# Shaping a nanobody against a bacterial nucleotidyltransferase domain

The target is a bacterial protein containing a polymerase beta nucleotidyltransferase domain. The site spans the face of a helix, a neighboring strand and a short helical stretch beyond it. The binder is a nanobody, numbered sequentially along its chain and not by an antibody scheme.

Target sequence: MDKAYVVNCVRSFAEKARHTLDVRQVILFGSYAKGTATDESDIDVVVIVNSPVADWLETSAELYRISGDIDLAMQPHLVDCASDRSGFLEHIKRTGELIYDREVEDSETP

Starting nanobody: QVQLVESGGGSVQPGGSLRLSCVVSGYISGVKGVGWFRQVPGKGLEWVSGIRLEGGKLYYADSVKGRFTISQDNAKNTVYLQMNSLKPEDTAMYYCAALYYNEYYGLARMYWGKGTQVTVSS

Structure prediction before any mutation:
């Protein structure tokens, strides 16, 4: 899939997710962010939410319900920003493509 | 790392019942919940039901409340979906999904089964 289409999918996902969950950031990562994607590649998306997440199952089900309405290749990955002990989140922030940031969006659309 | 195998699909008449099974195997210590999704061809995924493995909290979509019951058998690493009072609208491919949470990375992801077909028709 072309990159512009993928970015639009992730943008649509972020818009829908922010109205139903307490989403801080949405980051495109993996092969589409690296420029190595093929037509069979998943659209890997990290969804950073406020911690603690009271209901991981319901939250993940909602994310997959949203992504399933947009493009079935989307794979949302729920990340609790308070729980990252490994530096994985910092790696994703360094190497991924930031699509949505609540602090930026809130300052532009009060 | 986590494998899911669904079974129990089939054809039934409206008002009938089926019980779906999902056997979870592999690296299961990180699995926090199991759920069911369904898909009608040409449409997106619809979440149906879920169970939190610790504590056993149950979740249902409004469209199935009162008709479907999710349960677990921890000794068999199996989650069941009892589907009663089936309607033609329940016709779909049913997928079991496991929510895996890696506490070291703070990362949740889903593993999916291959699905089992449920057909409700006269």
């Amino acid at each position: 899939m072309d990159k512009a289409y993928v970015v639009n999918c992730v943008r649509s996902f972020a818009e829908k997710a922010r109205h139903t969950l307490d989403v801080r950031q949405v980051i495109l990562f993996g092969s589409y962010a690296k420029g190595t994607a093929t037509d069979e590649s998943d659209i890997d998306v990290v969804v950073i939410v406020n911690s603690p997440v009271a209901d991981w199952l319901e939250t993940s089900a909602e994310l997959y319900r949203i992504s399933g309405d947009i493009d079935l290749a989307m794979q949302p990955h729920l990340v609790d920003c308070a729980s990252d002990r490994s530096g994985f989140l910092e790696h994703i922030k360094r190497t991924g493509e930031l699509i949505y940031d609540r602090e930026v969006e809130d300052s532009e659309t009060p | 790392q986590v494998q899911l195998v669904e079974s129990g699909g089939g054809s039934v008449q409206p008002g009938g019942s089926l019980r779906l099974s999902c056997v979870v195997s592999g690296y299961i210590s990180g699995v926090k919940g199991v759920g069911w999704f369904r898909q009608v061809p040409g449409k997106g995924l619809e979440w149906v039901s879920g169970i939190r493995l610790e504590g056993g909290k149950l979740y249902y979509a409004d469209s199935v409340k009162g008709r479907f019951t999710i349960s677990q058998d921890n000794a068999k690493n199996t989650v069941y979906l009892q589907m009663n009072s089936l309607k033609p609208e329940d016709t779909a491919m049913y997928y079991c999904a496991a929510l895996y949470y890696n506490e070291y990375y703070g990362l949740a992801r889903m593993y999916w089964g291959k699905g089992t077909q449920v057909t409700v028709s006269s």

At the start, the binder's framework residues F37, W47 and W112 cover A61 and Y64 on the target helix, while R52 and Y59 in CDR2 engage the target's D55. CDR3 runs from the target's W56 and L57, along the strand at L78, to S86 and F88.

All structures and binding outcomes here are computer predictions, not measurements. Each mutant carries one or more swaps in the binder and is compared with the reference, the best design so far.

## CDR3 along the target's strand

The first mutant, L107I, leaves predicted binding essentially unchanged. Leucine rests against the target's F88, and isoleucine, which branches closer to the backbone, also reaches H77 and V79. The broader contact brings no clear benefit, so the starting design remains the reference.

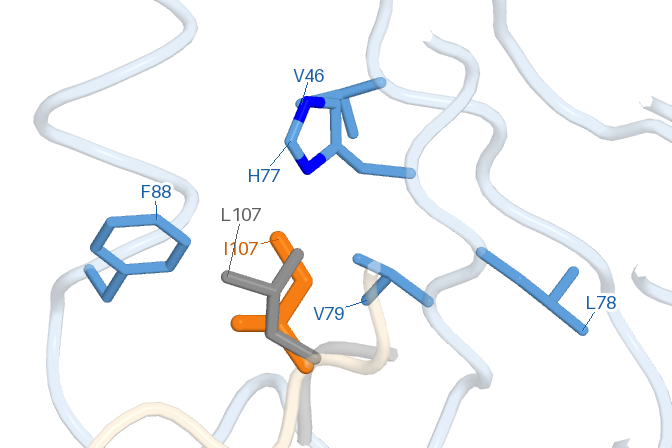
L107I near target H77, V79 and F88, with the old side chain gray, the new one orange and target residues blue. In every panel, a dashed line is a polar contact in that particular model; the discussion ignores those that don't recur across predictions.

R109G gives a predicted loss, and the mutant cannot be placed reliably on the target. The arginine only grazes the target's H77, so its contacts do not explain the result. Glycine may make the loop too flexible.

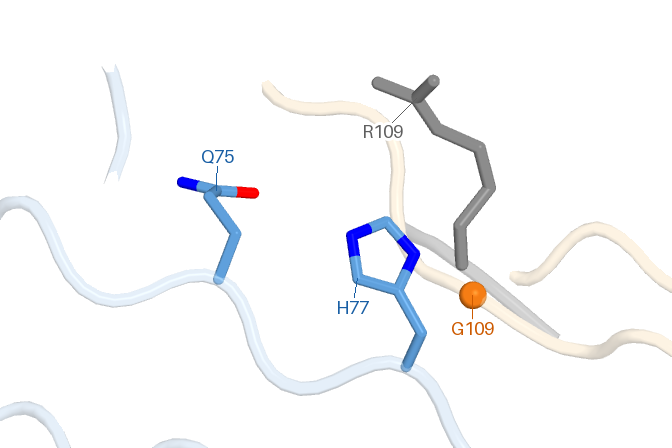
R109G beside target Q75 and H77.

With L99F/Y101G/L107K, the outcome is a predicted loss. In the reference, L99 lies against the target's W56 and L57, Y101 against W56, and L107 against F88. The mutant enlarges one hydrophobic contact, deletes another and puts a charge at the third. Its pose is uncertain, and any of these could be responsible.

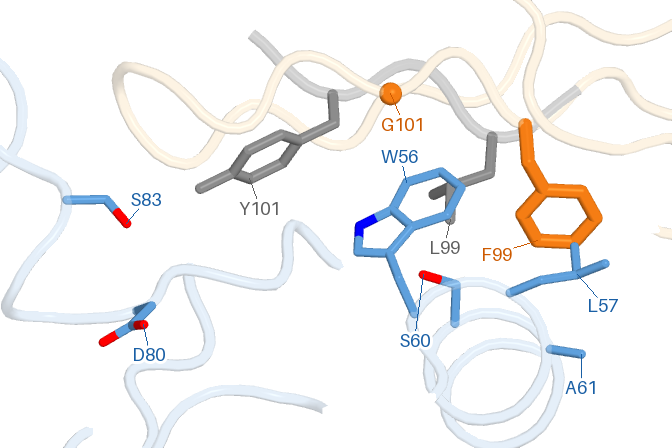
L99F and Y101G near target W56, L57 and S60.

G50P/Y105W/L107P produces a predicted loss, with no dependable binding mode. G50 has only marginal contact with the target's L57, while Y105 and L107 cover its S86 and F88. Proline restricts the backbone, and at 107 it might distort the loop next to A108, which hydrogen-bonds to the target strand.

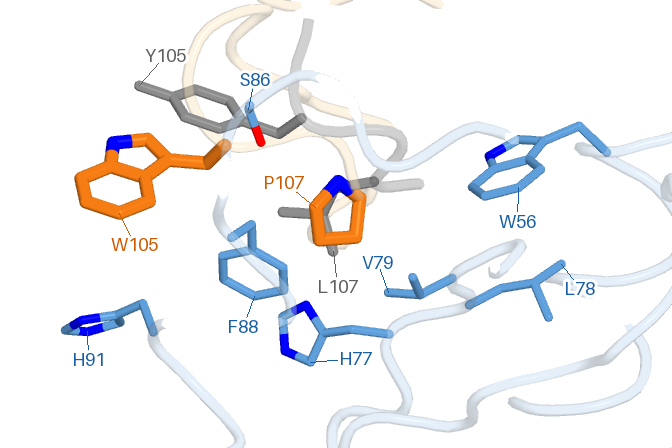
L107P and Y105W near target V79, S86 and F88.

For L99I/Y105H/L107K, the result is a predicted loss. The swaps alter contacts with the target's W56, L57, S86 and F88, and no trustworthy pose emerges. Lysine is a plausible mismatch for the hydrophobic surface at F88, but its effect is not isolated.

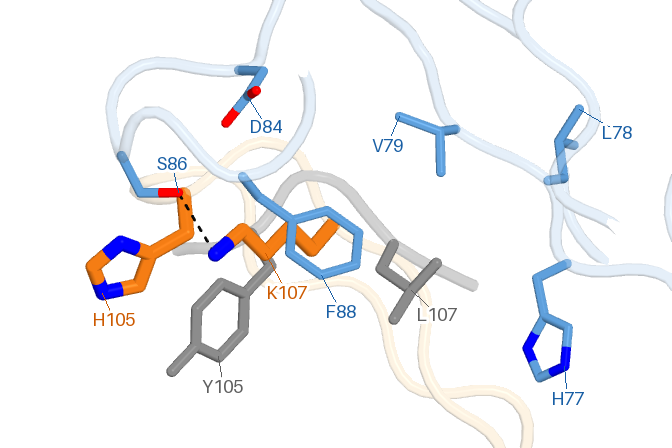
L107K and Y105H near target V79, S86 and F88.

## The helix face and the pocket beside W56

M110F brings a large predicted gain. Methionine packs only against the target's Y64. Phenylalanine spreads across L57, S60, A61 and Y64, and its backbone hydrogen-bonds to Y64. A broad, rigid ring probably fills this face better than a slender, flexible chain.

The rest of the interface adjusts too. The binder's K57 gains a salt bridge to target D55, and its W47 and R52 gain packing on target E58 and L57, respectively. Hydrogen bonds from R52 to target A54 and from Y104 to target R85 disappear. This mutant becomes the reference.

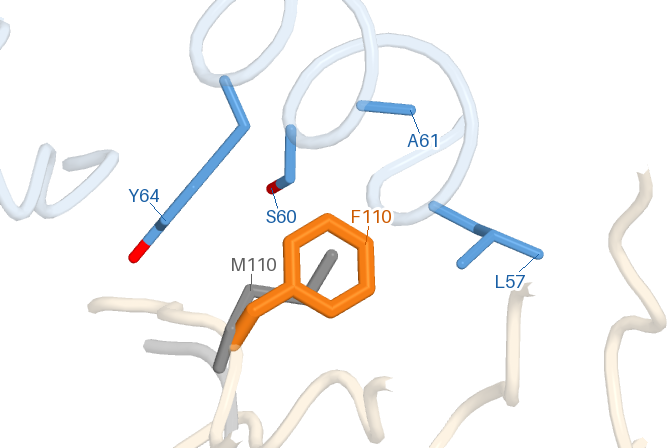
M110F against target L57, S60, A61 and Y64.

A108N causes a large predicted loss and leaves the pose unresolved. Alanine tucks its methyl group against the target's W56 while its backbone pairs with that of L78. That pairing holds the residue close to the target, probably leaving too little room for asparagine's polar amide.

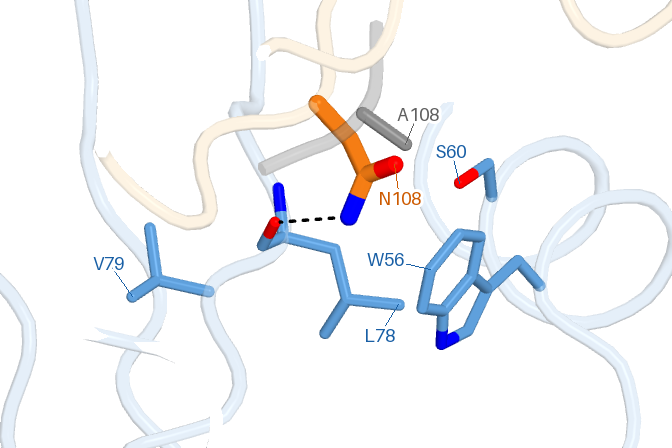
A108N near target W56, S60 and L78.

The mutant V34A/L99R/Y104G shows a large predicted loss, with no reliable placement. V34 merely brushes the target's L57, and Y104 leans on S86. L99 now nestles among the target's W56, L57 and S60, so burying a charged arginine there is a likely cost, though the other swaps may contribute.

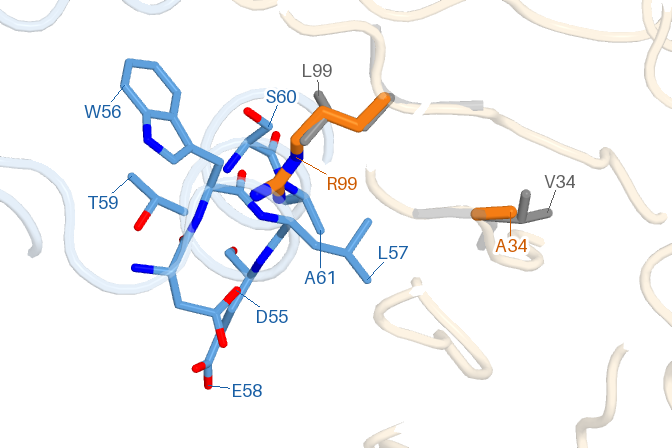
L99R and V34A laid onto the earlier design's pose, near target W56, L57 and S60.

F110L results in a large predicted loss. Phenylalanine spans the target helix from L57 to Y64, whereas the leucine mutant finds no convincing pose. Since leucine is also hydrophobic, the ring's size and flat shape seem to matter.

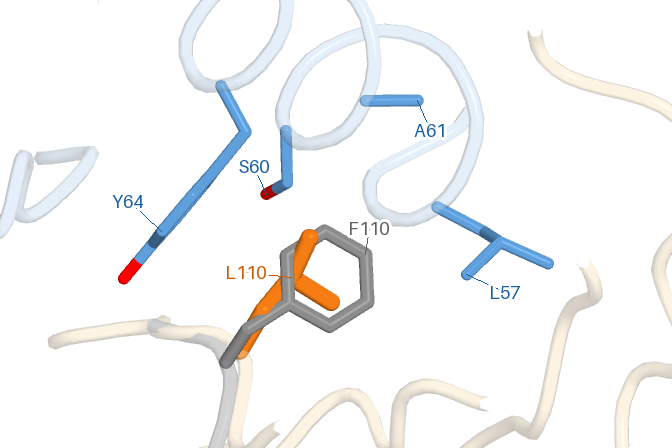
F110L beside target L57, S60, A61 and Y64.

Combining R52Q/G55S/L58T/F110M gives a large predicted loss and an uncertain complex. The binder's G55 and L58 have no persistent contact with the target, but R52 forms a salt bridge to target D55. Returning to methionine at 110 undoes the earlier gain from the ring, which could account for much of the drop.

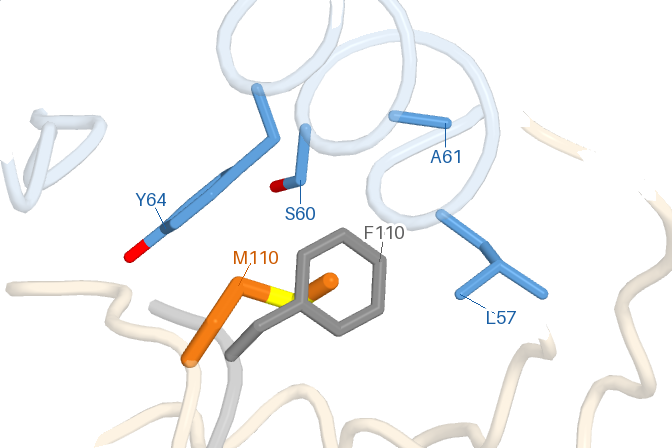
F110M beside target L57, S60, A61 and Y64.

On its own, L99S leads to a large predicted loss. Leucine fills the space by the target's W56, L57 and S60. Small, polar serine would probably leave a gap in that largely hydrophobic pocket, and the mutant no longer docks convincingly.

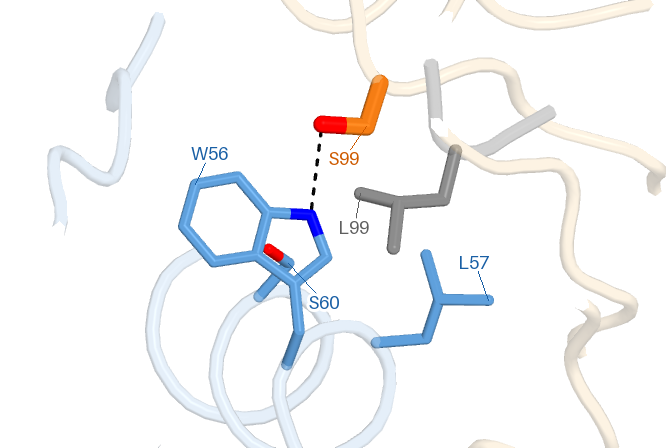
L99S near target W56, L57 and S60.

## CDR2 by D55 and CDR3 by S86

R52I/G106D/L107S/F110Y yields a large predicted loss. I52 retains contact with the target's L57 but cannot form the salt bridge to D55. D106 trades glycine's backbone bond with target D80 for a hydrogen bond to S83 and a salt bridge to R85. S107 gives up the packing on F88.

Y110 hydrogen-bonds to the backbone of target L57, but loses the contact with A61 and the bond to Y64. The binder's W47 also loses contact with target E58. New polar bonds do not guarantee a gain, perhaps because they must repay the cost of shedding water.

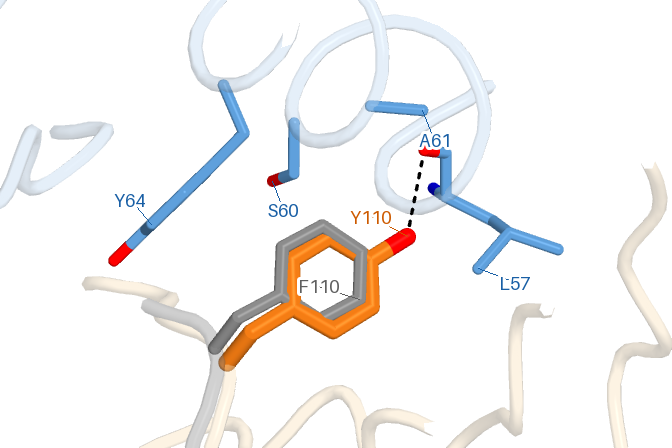
F110Y against target L57, S60, A61 and Y64.

G33A/R52N/A108S comes out as a predicted loss. A33 makes firmer contact with the target's L57, while N52 hardly reaches it and lacks the D55 salt bridge. S108 preserves both the W56 packing and the backbone pairing with L78. Serine appears to fit where asparagine does not, though burying its hydroxyl may still carry a cost.

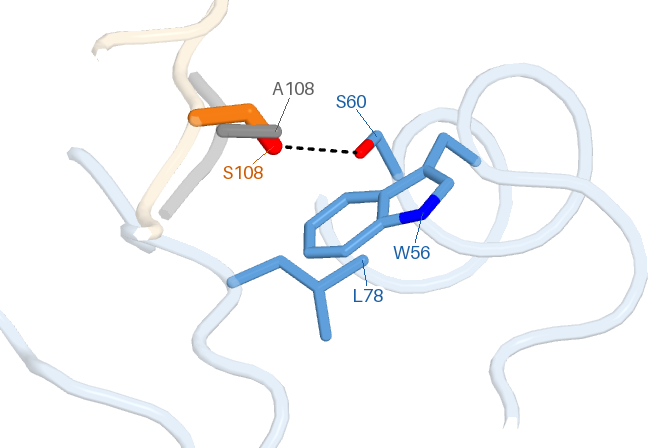
A108S near target W56, S60 and L78.

R52G/Y104P/L107I delivers a predicted gain and becomes the reference. G52 gives up the salt bridge to target D55, showing that this bond is dispensable here. P104 replaces tyrosine's packing on S86 with a backbone hydrogen bond and may stiffen the loop. I107 again covers H77, V79 and F88. L107I made no difference alone in the starting design, and the credit here cannot be assigned to one swap.

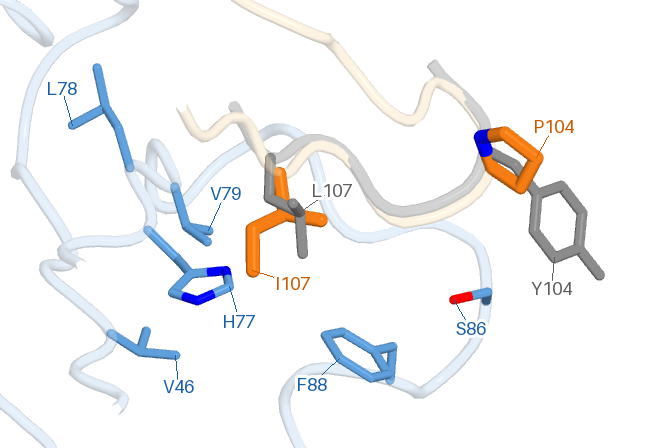
L107I and Y104P near target H77, V79, S86 and F88.

G33Y/K57R/L99V/F110L incurs a large predicted loss, and its pose is unreliable. The mutant adds bulk where G33 skims the target's L57, alters the binder's K57 salt bridge to D55, and shrinks two side chains facing the helix. F110L is a likely contributor, given its effect alone.

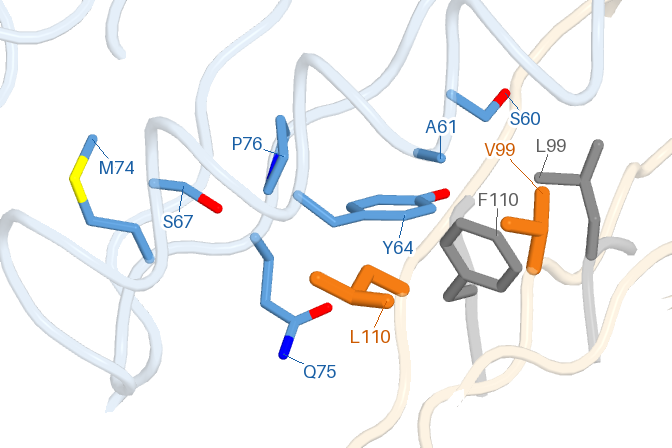
F110L and L99V with target S60, A61 and Y64.

A large predicted loss follows I51L/Y59L/I107R/F110Y, which has no well-defined pose. In this reference, I51 and Y59 make little or no contact with the target. Arginine puts a charge where I107 covers H77, V79 and F88, and tyrosine adds a hydroxyl against the helix. Their effects cannot be separated.

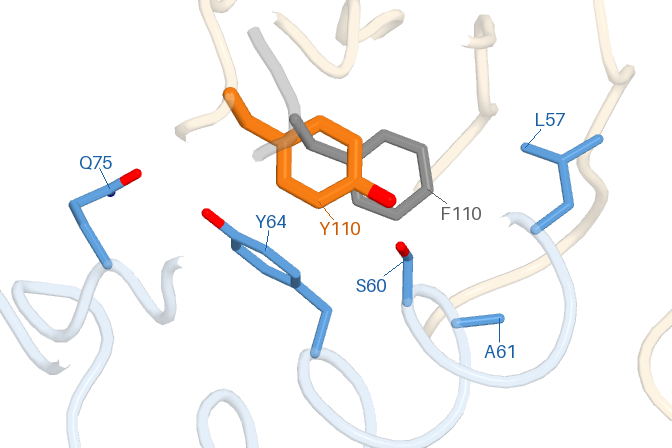
F110Y near target L57, S60, A61 and Y64.

## CDR3 side chains around W56

L99V registers a predicted loss. Valine still packs against the target's W56 and L57 but no longer reaches S60, and the binder's F110 loses its backbone bond to Y64. Leucine's extra length seems to help seat this part of the loop. The drop is smaller than with serine, consistent with some hydrophobic packing surviving.

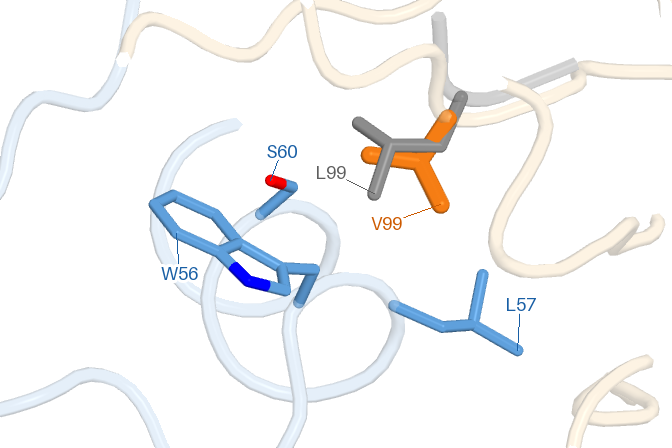
L99V near target W56, L57 and S60.

G52A/Y101F/G106H/F110Y earns a predicted gain and takes over as the reference. A52, like glycine, only skims the target's L57, and F101 keeps the W56 contact without a hydroxyl. Where G106 by now makes only glancing contacts, H106 hydrogen-bonds to target D80 and packs against A82 and S83.

Y110 exchanges packing on target L57 for a hydrogen bond to its backbone, while retaining S60, A61 and the bond to Y64. The binder's F37 loses contact with Y64, and its L99 with S60. F110Y also appears in two losing mutants, both of which remove the hydrophobic residue at 107. Tyrosine is therefore workable in this setting, but is not shown to beat phenylalanine.

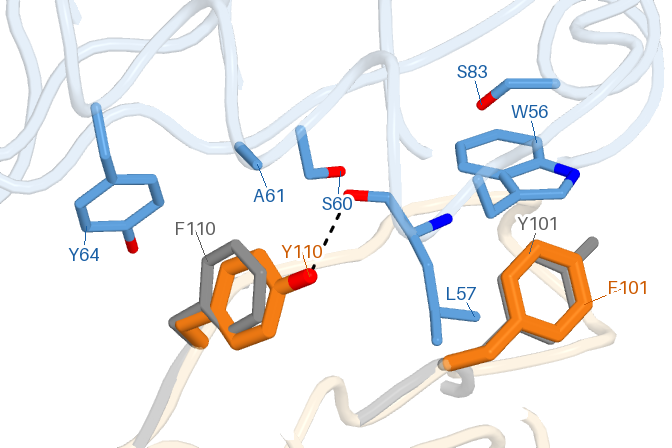
F110Y and Y101F near target W56, L57, S60 and Y64.

L99F/A108Q/R109K suffers a large predicted loss, with no credible pose. L99 and A108 both press on the target's W56, so enlarging them probably crowds the interface. R109 now hydrogen-bonds to target Q75 and lies against H77, contacts that lysine may not reproduce.

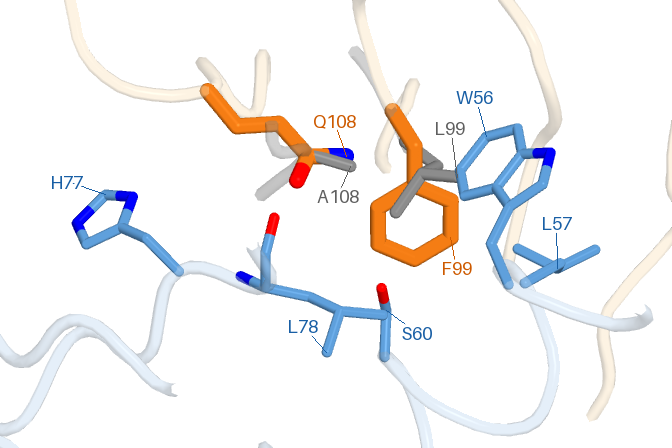
A108Q and L99F near target W56, L57 and L78.

## What this target asks of a binder

The best design is the reference established by G52A/Y101F/G106H/F110Y. Relative to the start it carries R52A/Y101F/Y104P/G106H/L107I/M110Y, with a large predicted gain and a confidently modelled interface.

Final nanobody: QVQLVESGGGSVQPGGSLRLSCVVSGYISGVKGVGWFRQVPGKGLEWVSGIALEGGKLYYADSVKGRFTISQDNAKNTVYLQMNSLKPEDTAMYYCAALYFNEPYHIARYYWGKGTQVTVSS

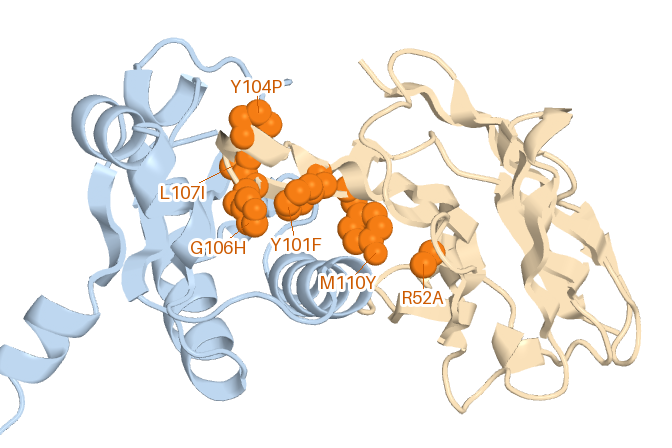
The final complex, with the target pale blue, the binder pale orange and side chains that differ from the start as orange spheres.

The predictions most clearly favor an aromatic ring at binder position 110, lying across the target helix from L57 to Y64. They also favor leucine at 99 and alanine at 108, both against the target's W56, with the backbone of 108 paired to L78. Single swaps support all three preferences, and they argue for keeping arginine over glycine at 109.

Less direct evidence favors leucine or isoleucine at 107 against the target's F88, an aromatic at 101 against W56, and histidine at 106 by D80. Proline at 104 and a small residue at 52 suit the best design, though neither is tested alone. The binder's K57 and Y59 engage the target's D55, and its unchanged framework residues F37, W47 and W112 cover the helix.

The predictions disfavor replacing the ring at 110 with an aliphatic chain, shortening 99 or making it polar, and enlarging 108. Charged, polar or proline residues at 107 appear only in mutants with predicted losses. Across this site, close-fitting hydrophobic side chains and an intact backbone pairing appear to count for more than added salt bridges.